Designing a nanobody against rice bifunctional nuclease 1

The target is the BFN domain of bifunctional nuclease 1 from rice (Oryza sativa subsp. japonica). The site lies mostly on strands, where hydrophobic side chains mix with arginines beside an acidic loop. All structures and binding effects here are predictions and may be mistaken.

Target sequence: CVQNNPRVLRLRDSAPHHAIVLKMEDGSDLLLPIIVMETPSIMLLAALRNIRIPRPTIYNVVKEMTERMGYAVRLVRITEMVHDAYYSRLYLAKIGNEEETISLDLKPSDAINIAFRCKVPIQVNRRIAYNNGLKV

Starting nanobody: QVQLVETGGGLVQPGGSLRLSCTASGFTVSQYNMHWVRQAPGKGLEWLSSIALSDSDTSYADSVKGRFTISRDNAKNTLYLQMNSLQPDDTAVYFCARDRTPLRPGEIKYWGQGTQVTVSS

Predicted structure:
Amino acid sequence: CVQNNPRVLRLRDSAPHHAIVLKMEDGSDLLLPIIVMETPSIMLLAALRNIRIPRPTIYNVVKEMTERMGYAVRLVRITEMVHDAYYSRLYLAKIGNEEETISLDLKPSDAINIAFRCKVPIQVNRRIAYNNGLKV
Amino acid sequence: QVQLVETGGGLVQPGGSLRLSCTASGFTVSQYNMHWVRQAPGKGLEWLSSIALSDSDTSYADSVKGRFTISRDNAKNTLYLQMNSLQPDDTAVYFCARDRTPLRPGEIKYWGQGTQVTVSS
Repeated sequence: CVQNNPRVLRLRDSAPHHAIVLKMEDGSDLLLPIIVMETPSIMLLAALRNIRIPRPTIYNVVKEMTERMGYAVRLVRITEMVHDAYYSRLYLAKIGNEEETISLDLKPSDAINIAFRCKVPIQVNRRIAYNNGLKV
Repeated sequence: QVQLVETGGGLVQPGGSLRLSCTASGFTVSQYNMHWVRQAPGKGLEWLSSIALSDSDTSYADSVKGRFTISRDNAKNTLYLQMNSLQPDDTAVYFCARDRTPLRPGEIKYWGQGTQVTVSS
């Protein structure tokens, strides 16, 4: 797996799409654009720009809830691409016991939002990154 | 209390087939990377196959590719190795293994006791 830094881009040409772009940190300099719905992209952009939101977002609630239940988010991994849709998993470990883990499936847009707020790595399966990444 | 128990080994003739089972307790097999590893008499450990959290995310050593198939049944919490076209040099003790954590793939920590497979006429 490779680690990356998320960026949010708007496609300006013929299609007003929202994309979260992951830049691979393994020296390949590949960019992985992930097409997402508007709301998760706006929420990530606000977090990236440090825009203060008066009420907690659902992503902040997830962070708080899992911590109060004794689990810390440890990473997100983009694991598959099926029919042009990316899949991801959120990995949590029990606080005080790193070997006790749970994971669950969720959309990459939500996983990335959670990972950013938890300040944990976003990883991409090597095959996915190299098969689908764009050279800078 | 992680436990792995292998069964299904035995004596088979060359060209024969066996299916090994690994019953897990103390964890859910679909939440961890799982492996099959063997040790022939007087030799070191040889990695054979791995399955990640997705059932389709499998890998095989060249020595067994096409002959062995890793799979799991999440309802029974059991990992399998289907072995076909067995030859005498497949004789070994076969171990089921689990990574310490899916966070650090490839760091195996838990092993079963092993099951003996003997291929001989």

Numbering runs sequentially along each chain, not by an antibody scheme. The binder's loops are CDR1, CDR2 and CDR3. Each design is built on, and compared with, the best so far, called the template.

What do Y32H, R100N and L103F do together? The design scores below the template. Binder Tyr32 originally hydrogen-bonds to the backbone of target Glu99 and Thr101. In CDR3, Arg100 forms a salt bridge with target Glu99, and Leu103 rests against target Arg74, Leu75 and Tyr91. Losing a positive charge may matter, but the new design cannot be placed reliably.

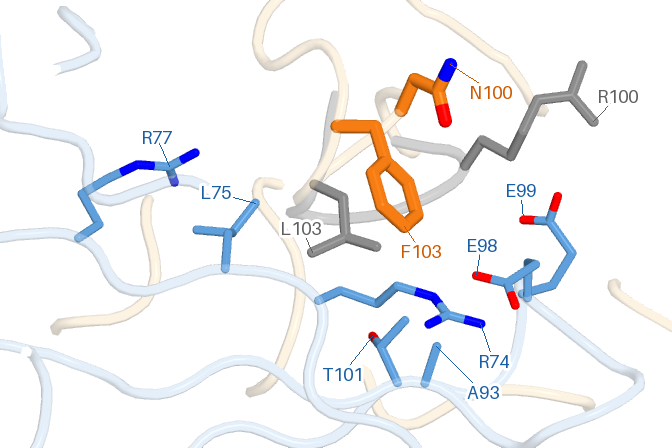
L103F and R100N, with old side chains gray and new ones orange, near target Leu75 and Glu99 in blue. Only one of the repeated predictions is pictured each time, with dashes for its possible hydrogen bonds; only those that persist from model to model count as bonds in the text.

How about R100K with L103I? The calculation disfavors the pair. Lysine keeps the charge that faces target Glu99, and isoleucine stays hydrophobic, yet no dependable pose emerges to explain the drop.

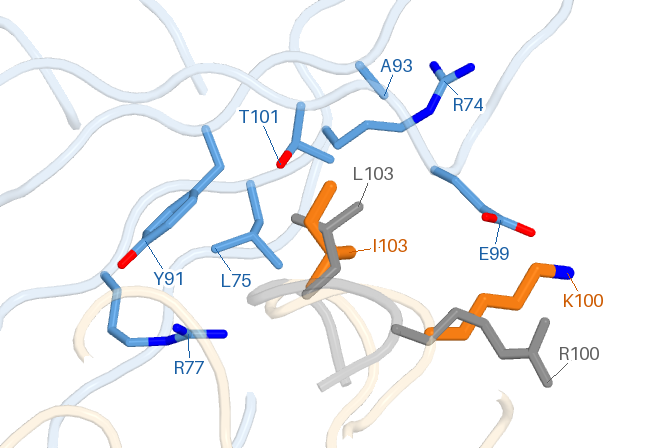
L103I and R100K with target Leu75, Tyr91 and Glu99.

What if CDR3 takes T101S and P102Y? This is predicted to be harmful. Binder Thr101 only grazes the target, but Pro102 lies against target Tyr91 and Thr101 while its backbone hydrogen-bonds to target Arg77. The new pose is uncertain; perhaps proline's rigid ring holds the loop in shape.

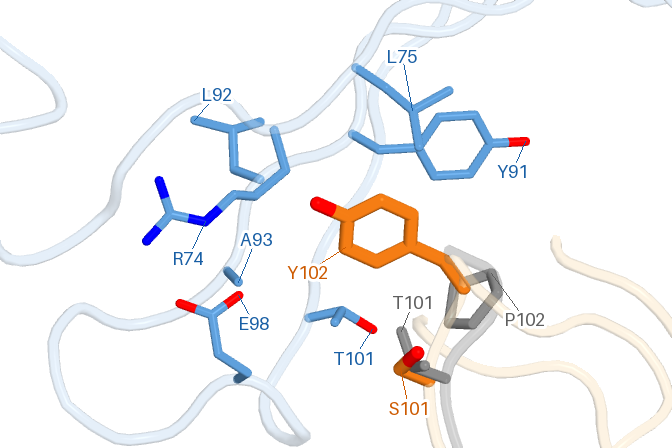
P102Y and T101S with target Tyr91, Glu98 and Thr101.

And R100H, T101N and P102Q? By the model, this design is less likely to bind. It replaces both the arginine paired with target Glu99 and the proline against target Tyr91. Without a trustworthy pose, the effects cannot be separated.

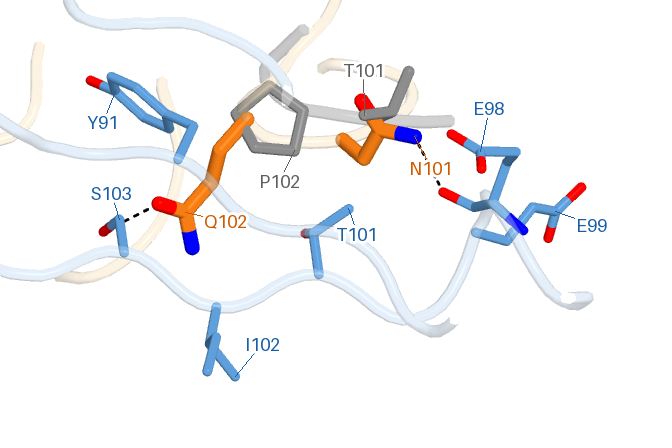
P102Q and T101N with target Tyr91, Glu99 and Thr101.

What does L103I do alone? It scores level with the template and is not kept. Isoleucine covers the same target patch as leucine and adds a backbone hydrogen bond to target Arg77. Possibly offsetting that, binder Leu53 and Ser54 lose their respective contacts with target Tyr91 and Glu80.

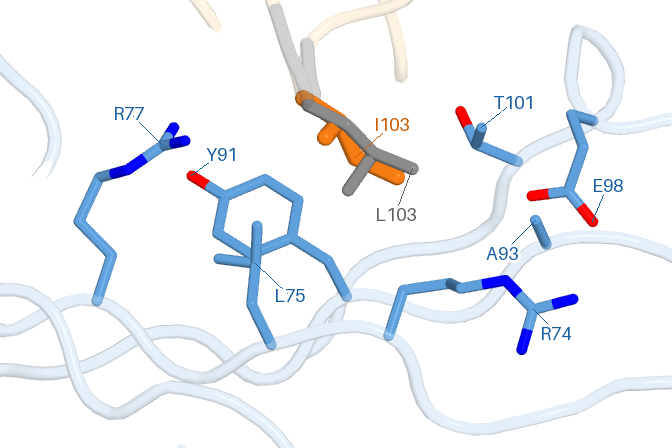
L103I with target Arg74, Leu75, Arg77 and Tyr91.

What follows from T28S and P105L? The calculation favors them, and this becomes the template. Position 28 in CDR1 makes no lasting contact either way. In CDR3, Pro105 only brushes target Arg77, whereas leucine packs against it. That may outweigh the hydrogen bonds lost from binder Gln31 to target Ser103 and from binder Tyr32 to target Glu99, though neither change is tested alone.

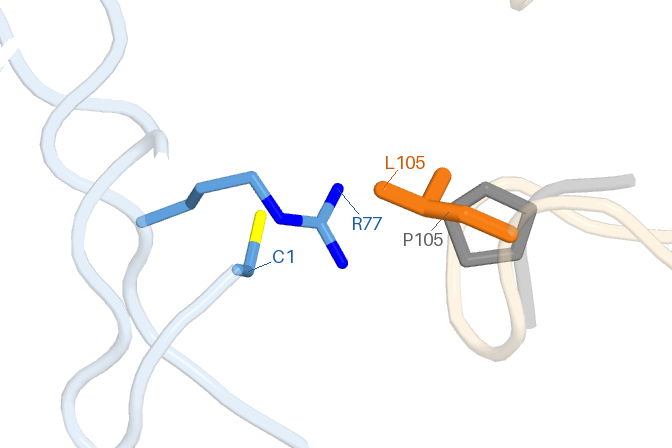
P105L with target Cys1 and Arg77.

What if S30Y accompanies R100K and L103I? The design scores slightly above the template, and all three carry forward. Position 30 in CDR1 has no steady contact before or after, and Ile103 keeps leucine's packing. Lys100 lies against target Glu98 and Glu99, shifting the salt bridge to Glu98. The same CDR3 pair is disfavored in the starting design, so its effect seems to depend on the surrounding sequence.

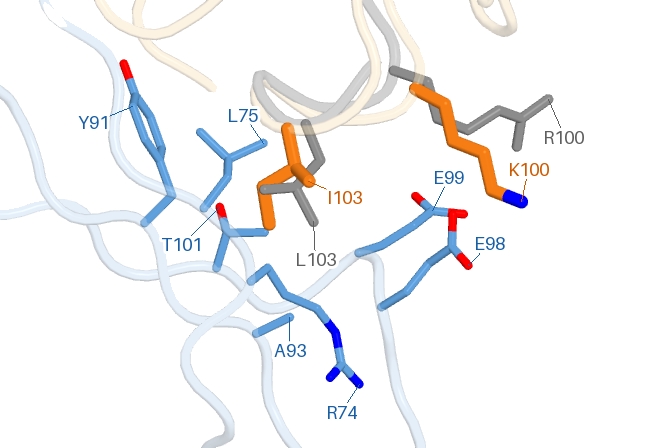
L103I and R100K with target Leu75, Tyr91, Glu98 and Glu99.

How do D57Q, K100N and L105Q fare? They score far below the template, with no reliable placement. Binder Asp57, in CDR2, hydrogen-bonds to target Asn125 in the template, where Leu105 now only skims target Cys1 and Arg77. Neutral Asn100 cannot form lysine's salt bridge with target Glu98, which is one plausible cost.

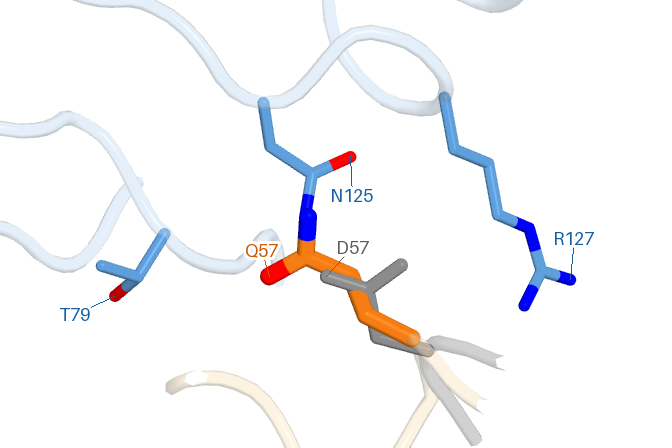
D57Q with target Thr79, Asn125 and Arg127.

What about N33R, L53F and L105P? The set is predicted to be harmful. Binder Asn33 has no stable contact, Leu53 grazes target Tyr91, and Leu105 is only lightly engaged. These sparse contacts and an uncertain new pose leave the result unexplained.

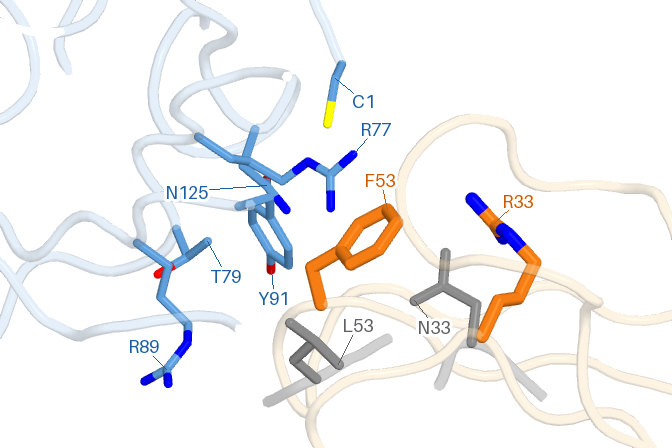
L53F and N33R with target Cys1, Arg77 and Tyr91.

Where do L53W, R98N and I103M lead? By the model, to a design much less likely to bind, with no settled pose. Of the replaced binder residues, only Ile103 is well packed, against target Arg74, Leu75, Tyr91 and Thr101. Flexible methionine may fit there less well, or binder Arg98 may support CDR3 from within.

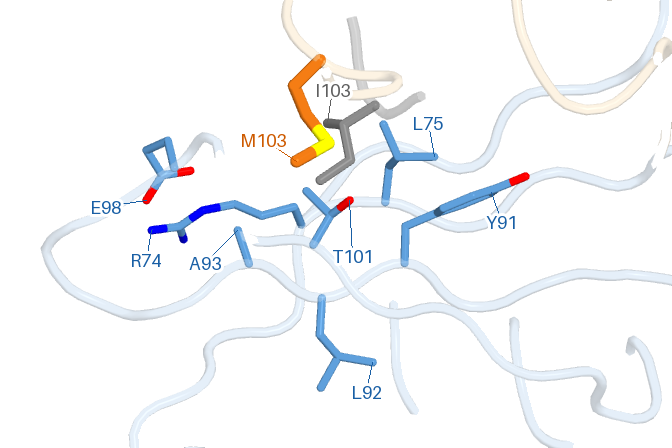
I103M with target Arg74, Leu75 and Tyr91.

What happens with S56D, K100L and L105I? The calculation strongly disfavors them and cannot position the binder convincingly. Binder Ser56 only brushes target Arg127, and Leu105 is similarly peripheral. The clearest suspect is leucine replacing the lysine beside target Glu98 and Glu99, although that change is not isolated.

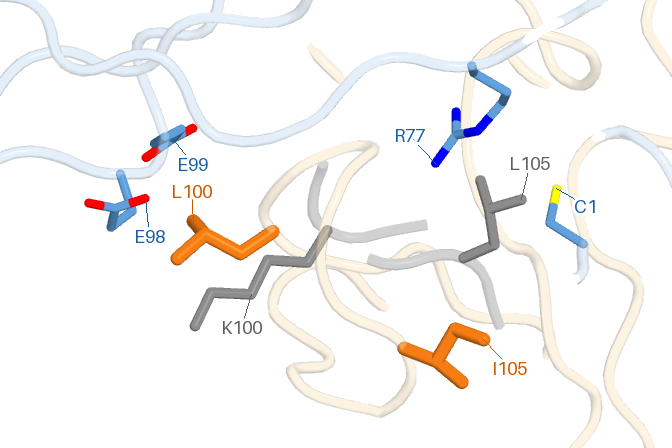
K100L and L105I with target Arg77, Glu98 and Glu99.

How does CDR2 respond to S56E and D57E? The pair is predicted to be harmless but no improvement, so the template stays. Glu56, like serine, skims target Arg127. Glu57 keeps the hydrogen bond to target Asn125 and also lies against Arg127, bonding to its backbone. An acid seems tolerated here, but even added contacts with target Cys1 and Gln3 bring no net gain.

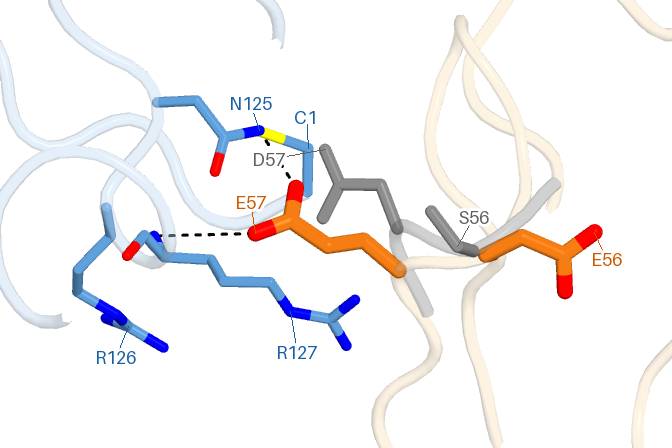
D57E and S56E with target Asn125 and Arg127.

What does A52F do by itself? It is predicted to be helpful and joins the template. Alanine at this CDR2 position has no steady contact, while phenylalanine lightly touches target Arg77 and Tyr91. Neighboring binder Leu53 gains packing against target Asn125, so the ring may act partly by settling the loop.

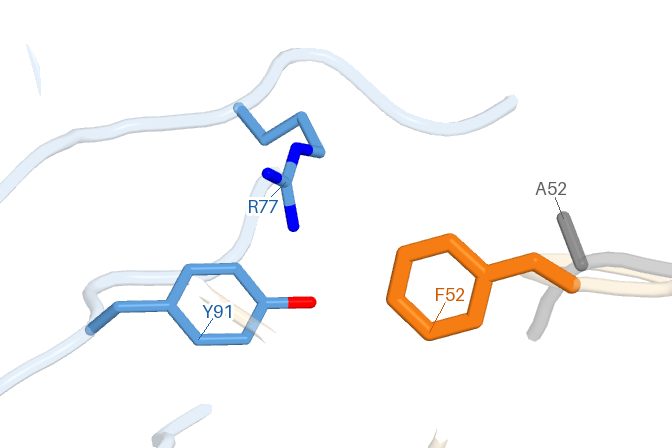
A52F with target Arg77 and Tyr91.

What of S54E, S56F and D57N? The design scores far below the template. Where the serines make only glancing contact, Glu54 meets target Thr79 and hydrogen-bonds to Asn125, and Phe56 lies against target Glu80 and Arg127. But Asn57 loses aspartate's hydrogen bond to target Asn125 and salt bridge with Arg127. Binder Lys100 also loses its salt bridge, Ile103 its backbone hydrogen bond, and Leu53 its packing against target Asn125. The new contacts apparently cannot repay these losses.

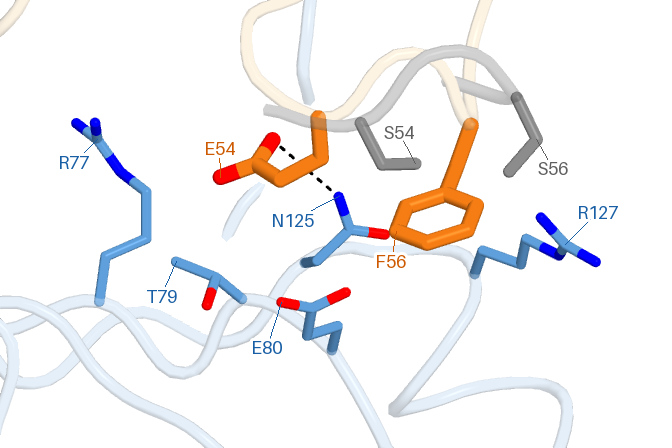
S54E and S56F with target Thr79, Glu80, Asn125 and Arg127.

How do D57Q, T101K and I103Y compare? They are predicted to be very harmful, and the pose is unreliable. Binder Thr101 has little contact to lose. However, Gln57 lacks the charge that pairs with target Arg127, and tyrosine may be too bulky for isoleucine's place against target Leu75 and Tyr91.

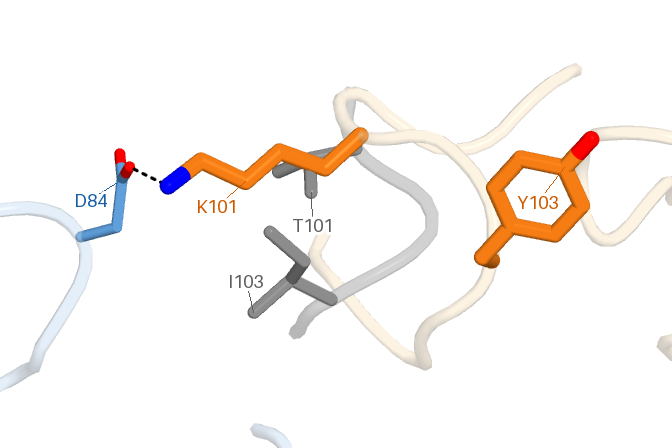
I103Y and T101K with target Asp84, the old binder laid onto the new pose.

What comes of F52G, L53F and L105P? By the model, binding becomes far less likely. Gly52 loses the ring's light contacts, Phe53 keeps target Arg77 but loses leucine's packing against Thr79 and Asn125, and position 105 still just grazes target Arg77. Binder Asp57 and Lys100 lose their salt bridges, and Asp57 its hydrogen bond, suggesting a disturbance across both loops.

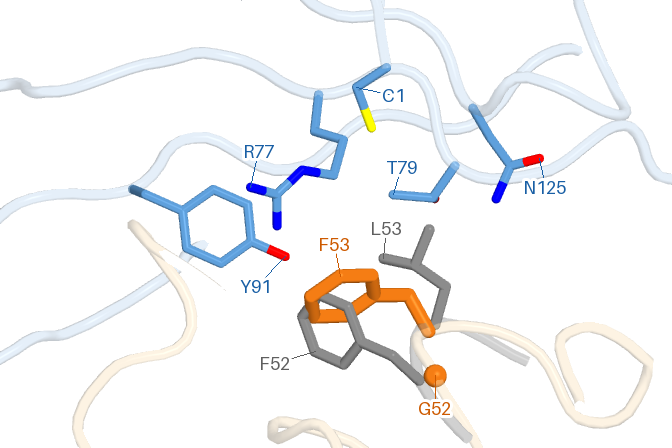
L53F and F52G with target Arg77, Thr79, Tyr91 and Asn125.

The best design carries T28S, S30Y, A52F, R100K, L103I and P105L. It scores far above the start, and its predicted interface is moderately confident.

Its sequence: QVQLVETGGGLVQPGGSLRLSCTASGFSVYQYNMHWVRQAPGKGLEWLSSIFLSDSDTSYADSVKGRFTISRDNAKNTLYLQMNSLQPDDTAVYFCARDKTPIRLGEIKYWGQGTQVTVSS

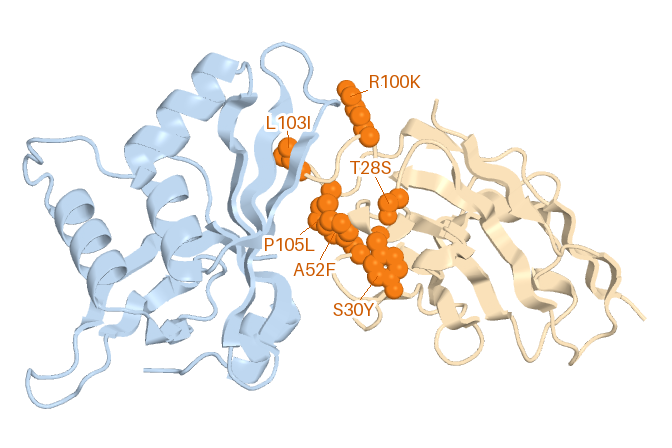
The final complex, with the target pale blue, the binder pale orange and the changed side chains as orange spheres.

For this target, the predictions favor a CDR3 with a hydrophobic center and positive flanks. Binder Pro102 and an aliphatic residue at 103, isoleucine or leucine, cover the patch around target Leu75 and Tyr91, while the loop's backbone hydrogen-bonds to target Arg77. Binder Lys100 and Arg104 pair with target Glu98, and binder Lys109 and Tyr110 engage target Glu99. In CDR2, the calculation favors Phe52, with Leu53 against target Arg77, Thr79 and Asn125, and an acid at binder position 57 facing target Asn125 and Arg127.

It disfavors designs that remove the charge at binder position 57 or 100, replace Pro102 or Leu105, or put aromatic rings at 53 or 103. Each of those warnings comes from changes made in combination, so none is established for a single position.